# A nanobody against a helix-turn-helix regulator

A binder for the helix-turn-helix transcriptional regulator from Staphylococcaceae faced a mixed surface, where aliphatic side chains lay among charged and amide groups on helices and loops. The chemical problem was to cover the nonpolar atoms while giving their polar neighbours suitable partners. All structures and rankings here are predictions, unsupported by any measurement of binding.

Target sequence: MSVAIKKMAFKFSIVKKGWNVKQLAEQVPMDYVYLNKIINGKANPSDLMAIKIANALNVDVSEIFEMKEKV

Starting nanobody: EVQLVESGGGLVQPGGSLTLSCAASGSSFIISVMAWYRQAPGKKRELVAGIGSNGRAYYMDSVKGRFTISRDNAKNSVYLQMNSLRAEDTAVYYCAALGEGDPDSEGDLDYWGQGTLVTVSS

Predicted starting complex, target first:
């Protein structure tokens, strides 16, 4: 499973919550530096971490991450 | 350490149903994400369904509408209700749980069960 962030959908989701990225890291919870890498496309999270982030934002994981099956 | 024990696998006819169960022990915390993976012979392990602590679920496209994942946070248990089973659902099903990794780790330690075989055959 390949997981990549949908940057614009993510930005909409965090703005809707009224959080900054540091607050999101606290709510997940997860490491702030790692979260920034994911948001900026410098790291791809695991399937389970992507679900954890989406859970904290109360959105479907497919709204903010591209969950493609590998060929 | 967290230990995962699956149960509920077996032989079932096409169109039939099975319920898989997985209990996590050794954690004093509610596990943030639990999931079911499967691996058919000669294929890579794939995520079937995952569920967060607030109950929001993910499903792979081929199982949407047929499978339902649920959890009991008090027991740290996860369940997979499989309906309308097809031959292509035949696989070893693994319970997985997201571990609490290092804050700077790029990969969290995931915990895995031993697997339970589901065979869909006429």
């Amino acid at each position: 499973m390949s997981v990549a962030i949908k940057k614009m959908a993510f930005k909409f989701s965090i703005v809707k919550k009224g959080w900054n990225v540091k607050q999101l890291a606290e709510q997940v919870p997860m490491d702030y530096v790692y979260l920034n890498k994911i948001i900026n496309g410098k790291a791809n999270p695991s399937d389970l971490m992507a679900i954890k982030i989406a859970n904290a934002l109360n959105v479907d994981v497919s709204e903010i991450f591209e969950m493609k099956e590998k060929v | 350490e967290v230990q995962l024990v699956e149960s509920g696998g077996g032989l079932v006819q096409p169109g039939g149903s099975l319920t898989l169960s997985c209990a996590a022990s050794g954690s004093s915390f509610i596990i943030s994400v639990m999931a079911w993976y499967r691996q058919a012979p000669g294929k890579k392990r794939e995520l079937v369904a995952g569920i967060g602590s607030n109950g929001r679920a993910y499903y792979m496209d081929s199982v949407k509408g047929r499978f339902t994942i649920s959890r009991d946070n008090a027991k740290n248990s996860v369940y997979l209700q499989m309906n309308s089973l097809r031959a292509e659902d035949t696989a070893v099903y693994y319970c997985a749980a997201l571990g609490e990794g290092d804050p700077d780790s790029e990969g969290d330690l995931d915990y895995w069960g031993q697997g339970t075989l589901v065979t869909v055959s006429s």

Numbering is sequential along each chain and follows no antibody scheme. At the start, binder residues Ser32, Val33 and Leu98 covered a target helix bearing Leu48, Met49, Ile51 and Lys52. The binder's framework met target Asp47, and its CDR2 loop contacted target residues between Asn55 and Met67. Each variant was made from the current lead and compared with it.

## 1. Tyrosine in place of Leu98

With tyrosine in place of Leu98 in CDR3, the variant ranked far lower than the starting design and was dropped. Leucine had nestled against target Leu48, Met49 and Lys52. The variant could not be placed reliably on the target, so its contacts were unknown, but a larger, rigid ring probably fitted this patch poorly.

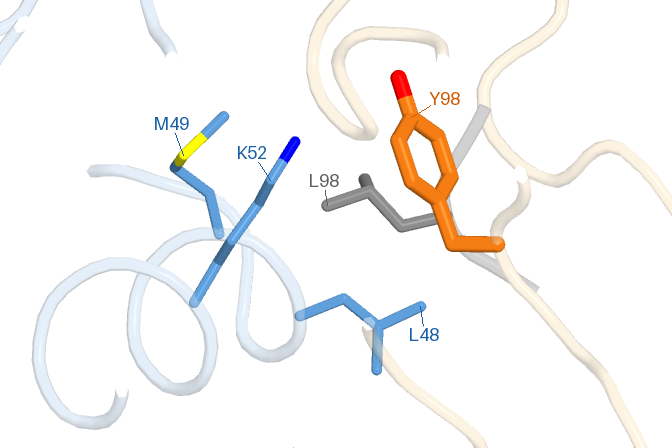
Binder Leu98 (old side chain, gray) and tyrosine (new, orange), with target Leu48, Met49 and Lys52 (blue). In every panel, a dashed line is a polar contact in that particular model; a bond that most other predictions lack is treated as absent in the text.

## 2. Lysine in place of Asp104

Lysine in place of Asp104 in CDR3 ranked higher, making this variant the current lead. The aspartate had made no lasting contact, and the lysine only grazed target Asp31 and Tyr34. Exchanging a negative charge for a positive one near that target carboxylate plausibly helped, since electrostatic attraction does not require close packing.

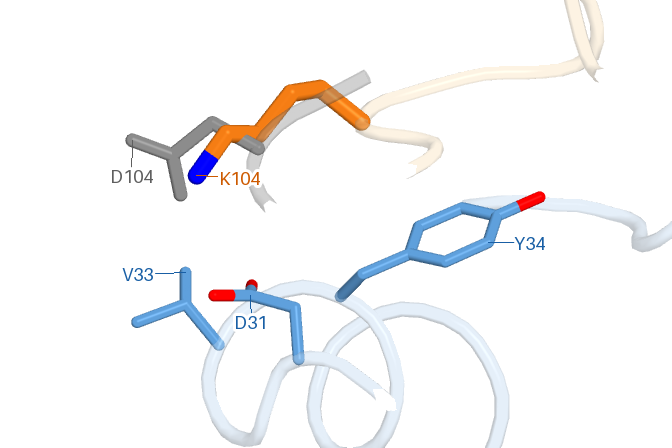
Lysine in place of binder Asp104, with target Asp31, Val33 and Tyr34.

## 3. Arginine in place of Asp102

The variant carrying arginine in place of Asp102, also in CDR3, ranked higher and became the current lead. Aspartate had rested against target Asp31, bringing like charges together. Arginine instead formed a salt bridge with target Glu26, lay along Pro29 and Met30, and hydrogen-bonded to the Met30 backbone. Repulsion had apparently given way to attraction. Elsewhere, binder Met60 and Asp61 gained contacts with target Glu69, although Asp61 brought a like charge along with its backbone hydrogen bond.

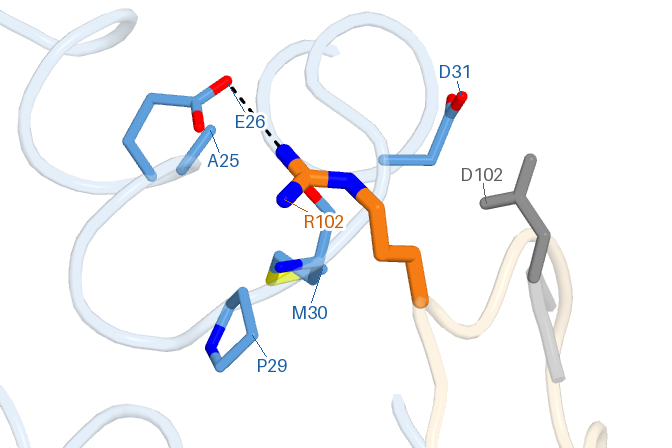
Arginine in place of binder Asp102, with target Glu26, Pro29, Met30 and Asp31.

## 4. Aspartate in place of Ser105

Aspartate in place of Ser105 in CDR3 left the rank about the same, and serine stayed. Both side chains merely brushed target Tyr34, suggesting that this position contributed little.

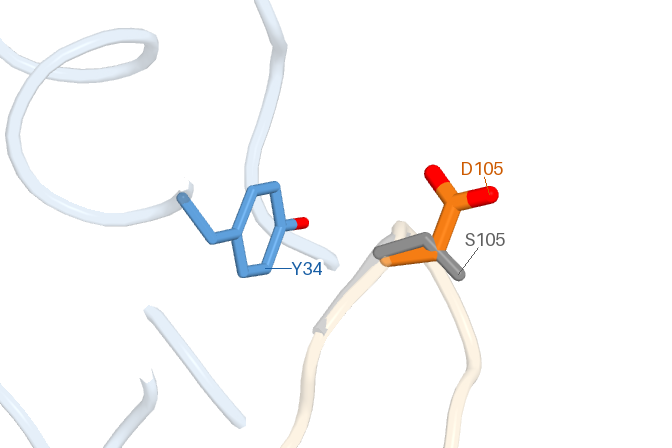
Aspartate in place of binder Ser105, with target Tyr34.

## 5. Glutamine in place of Glu106

Glutamine in place of Glu106 in CDR3 ranked about level with the current lead and was not kept. The residue's backbone still hydrogen-bonded to target Tyr34, and packing against target Pro45 and Ser46 persisted. Glutamine also met target Asn44 and hydrogen-bonded to its backbone, but binder Met60 and Asp61 lost their contacts with target Glu69, which now lay near binder Glu46. Gains and losses may have cancelled.

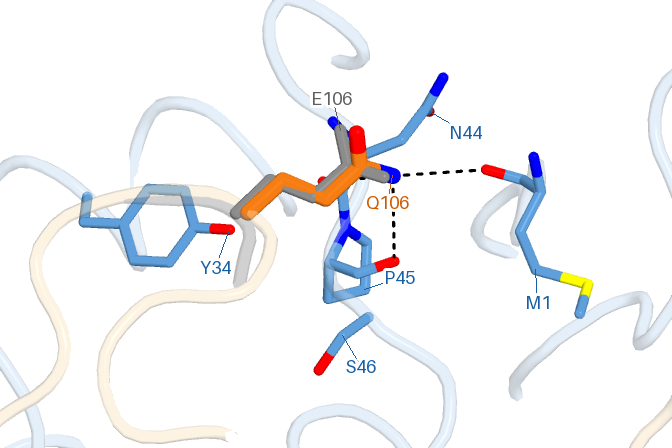
Glutamine in place of binder Glu106, with target Tyr34, Asn44, Pro45 and Ser46.

## 6. Leucine in place of Gly50

Leucine in place of Gly50 in CDR2 ranked far lower, so glycine remained. Glycine had lightly touched target Ile51, whereas the variant yielded no dependable model of the complex. A branched side chain may have needed space that the target helix occupied.

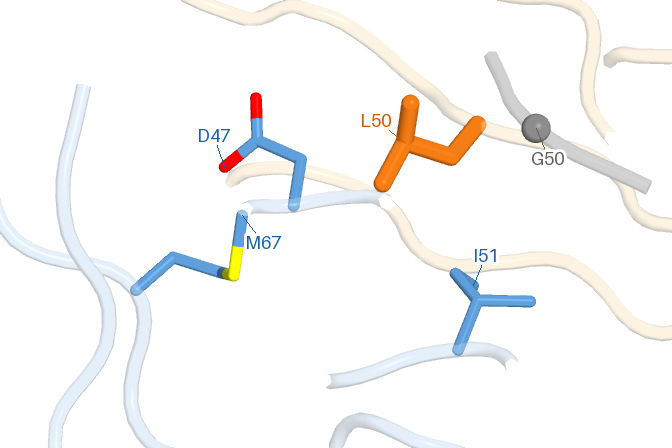
Leucine in place of binder Gly50, with target Asp47, Ile51 and Met67.

## 7. Glycine in place of Lys104

With glycine in place of Lys104, the design ranked lower, and lysine was retained. In the current lead this CDR3 lysine leaned on target Asp31, but glycine held no stable contact. The salt bridge from binder Arg102 to target Glu26 was among the other losses, although binder Glu106 gained one with target Lys37. Lysine may therefore have both complemented the local charge and steadied the loop.

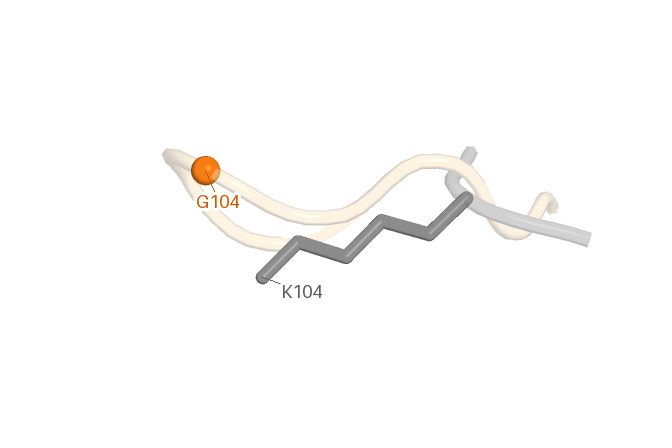
Glycine in place of binder Lys104, with the old binder overlaid on the new pose and no target residue near enough to draw.

## 8. Leucine in place of Ser105

The rank hardly moved with leucine in place of Ser105, and the current lead stood. Like serine, leucine only skimmed target Tyr34. Binder Arg102 and Pro103 lost some contacts with the target's Pro29 to Asp31 loop, at no evident cost.

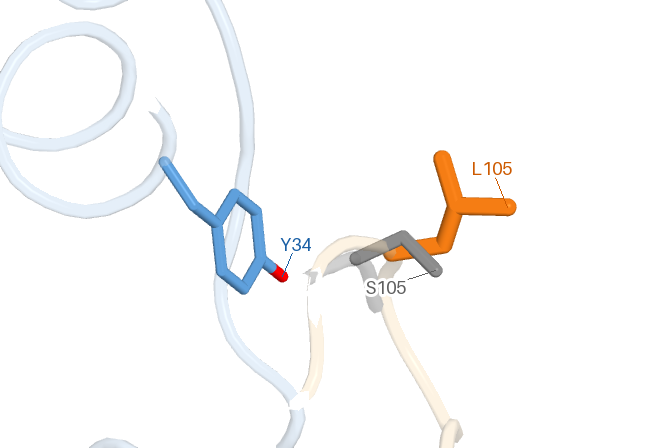
Leucine in place of binder Ser105, with target Tyr34.

## 9. Glutamate in place of Asp110

Glutamate in place of Asp110 in CDR3 ranked higher and was carried forward. Both acids hydrogen-bonded to target Ser46 and lay against Leu48, so their own contacts did not explain the difference. Binder Ser32 and the Gly101 backbone gained hydrogen bonds to target Lys52, while binder Arg102 lost its bond to the target Met30 backbone and binder Glu106 left target Ser46. The extra methylene perhaps let the loops settle differently while preserving the bond to Ser46.

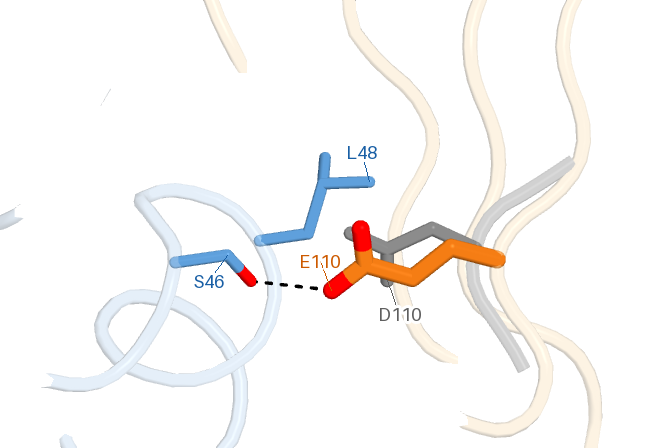
Glutamate in place of binder Asp110, with target Ser46 and Leu48.

## 10. Methionine in place of Ala35

A variant with methionine in place of Ala35 in CDR1 ranked far lower and was set aside. Alanine had scarcely reached target Leu48. Methionine pressed against target Asp47, Leu48 and Ile51, but binder Ser32 lost both its packing and its hydrogen bond with target Lys52. The added bulk probably displaced the helix from its seat.

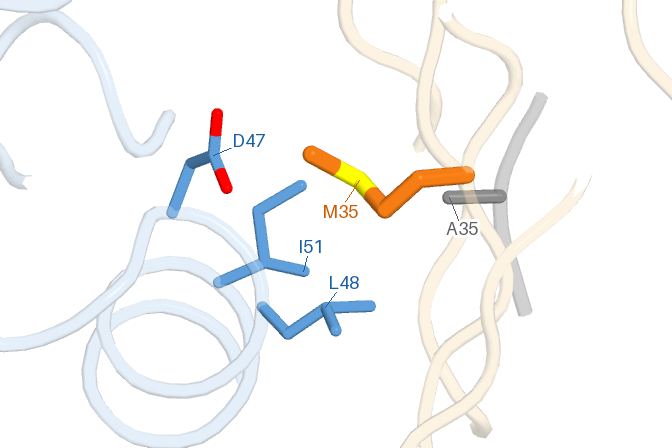
Methionine in place of binder Ala35, with target Asp47, Leu48 and Ile51.

## 11. Tyrosine in place of Gly50

Tyrosine in place of Gly50 ranked far lower than the current lead, which was kept. Where glycine had just reached target Ile51, tyrosine contacted Ile51 and Val61 and hydrogen-bonded to the Val61 backbone. However, binder Ser32 parted from target Lys52, and binder Val33 from target Leu48. Together with the leucine variant, this suggested that bulk here prevented a close approach to the helix.

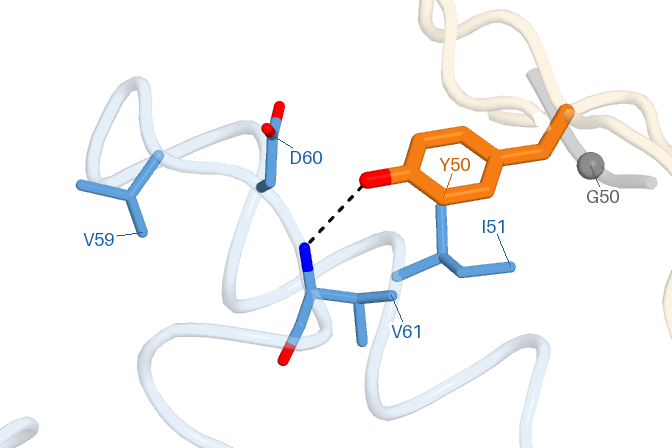
Tyrosine in place of binder Gly50, with target Ile51, Val59, Asp60 and Val61.

## 12. Methionine in place of Glu110

With methionine in place of Glu110, the variant ranked lower and was discarded. Contact with target Leu48 survived, but the hydrogen bond to target Ser46 disappeared, as did that between binder Ser32 and target Lys52. Extra packing elsewhere apparently could not make up for the carboxylate, a much better hydrogen-bond acceptor than a thioether.

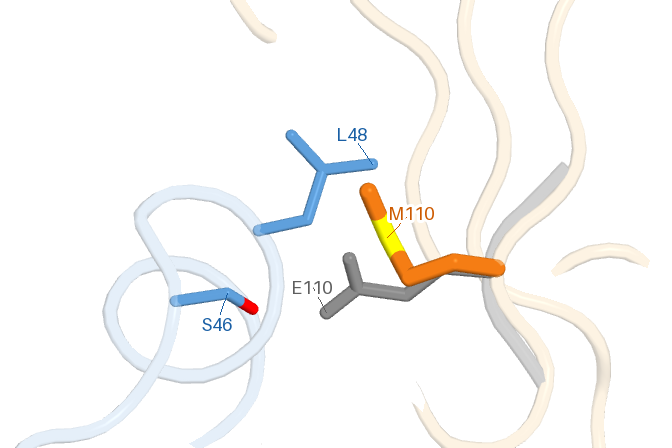
Methionine in place of binder Glu110, with target Ser46 and Leu48.

## 13. Histidine in place of Asn54

Histidine in place of Asn54 in CDR2 ranked lower, so asparagine stayed. Its amide had sat against target Asn55 and hydrogen-bonded to it, whereas histidine made only glancing contact. Imidazole can also form hydrogen bonds, but presumably lacked the geometry for this one.

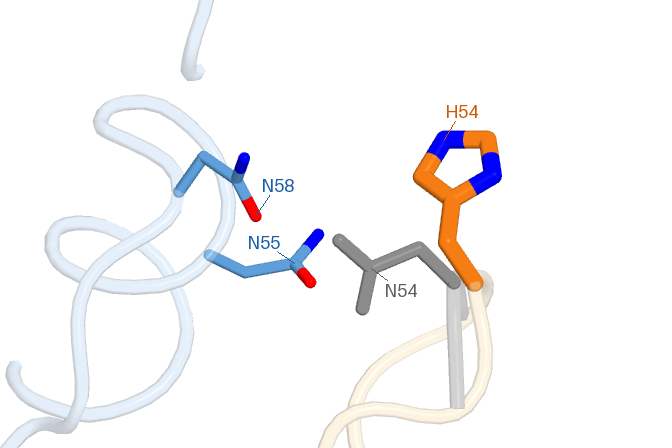
Histidine in place of binder Asn54, with target Asn55 and Asn58.

## 14. Arginine in place of Glu110

The variant with arginine in place of Glu110 ranked lower and was not adopted. Like methionine, arginine kept contact with target Leu48 but made no bond to Ser46, and binder Ser32 again lost its hydrogen bond to target Lys52. Because guanidinium donates hydrogen bonds, the result supported a preference for an acceptor here.

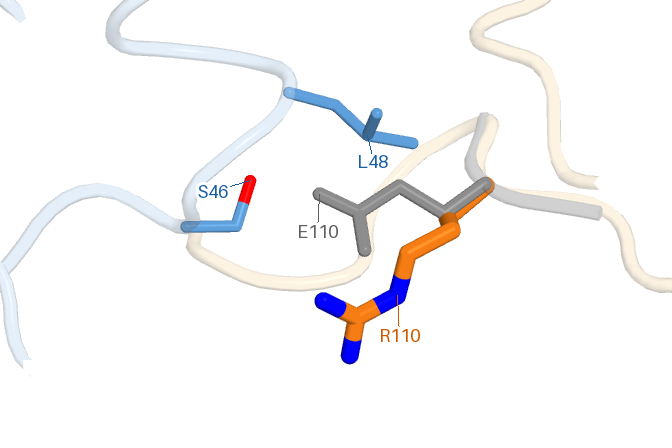
Arginine in place of binder Glu110, with target Ser46 and Leu48.

## 15. Aspartate in place of Arg102

Aspartate in place of Arg102, a return to the starting residue, ranked lower, and arginine remained. The salt bridge with target Glu26 and the packing against Pro29 and Met30 vanished, leaving aspartate without a consistent partner. Binder Asp108 gained a salt bridge to target Lys52, but binder Ser32 and Gly101 lost their hydrogen bonds to it. This acidic part of the target again seemed to suit a long cation.

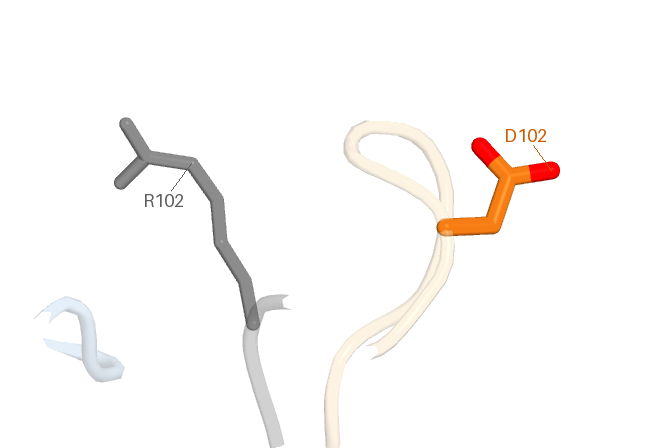
Aspartate in place of binder Arg102, with the old binder overlaid on the new pose and no target residue near enough to draw.

## 16. Methionine in place of Tyr58

Methionine in place of Tyr58 in CDR2 ranked lower, leaving the current lead unchanged. Tyrosine had spanned target Val61 and Met67. Methionine kept Val61 but exchanged Met67 for Ile51, and binder Ser32 lost its packing against target Lys52. The broad ring probably covered this patch better than a flexible chain did.

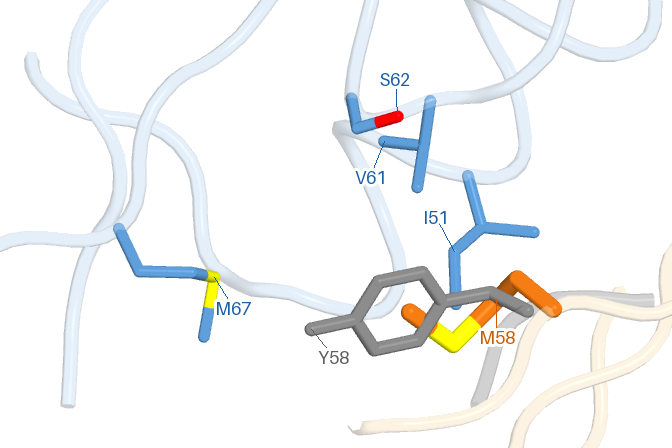
Methionine in place of binder Tyr58, with target Ile51, Val61, Ser62 and Met67.

## The resulting design

The best design was variant 9, which combined Arg102, Lys104 and Glu110, all in CDR3. It ranked far higher than the start, and its interface was predicted with confidence.

Final sequence: EVQLVESGGGLVQPGGSLTLSCAASGSSFIISVMAWYRQAPGKKRELVAGIGSNGRAYYMDSVKGRFTISRDNAKNSVYLQMNSLRAEDTAVYYCAALGEGRPKSEGDLEYWGQGTLVTVSS

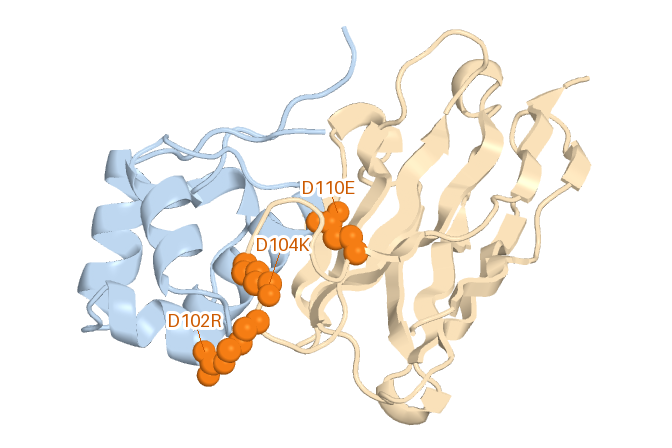
The whole final complex, with the target pale blue, the binder pale orange and side chains that differ from the start as orange spheres.

## What this target wants from a binder

The predictions favored a close aliphatic fit over target Leu48, Met49, Ile51 and Lys52, supplied by binder Val33 and Leu98, with small residues at binder positions 35 and 50. In CDR2 they favored an amide at 54 facing target Asn55 and an aromatic ring at 58 over target Val61 and Met67. Binder Tyr37 and Arg56 paired with target Asp47 and Asp60, respectively, but were never varied.

In CDR3, predicted binding benefited from arginine at 102 and lysine at 104, near target Glu26 and Asp31, and from glutamate at 110, bonded to target Ser46. Binder positions 105 and 106 tolerated the substitutions tried. The predictions argued against acids at 102 and 104, against removing the carboxylate at 110, and most strongly against added bulk at 35, 50 or 98, even where the larger side chain made new contacts of its own.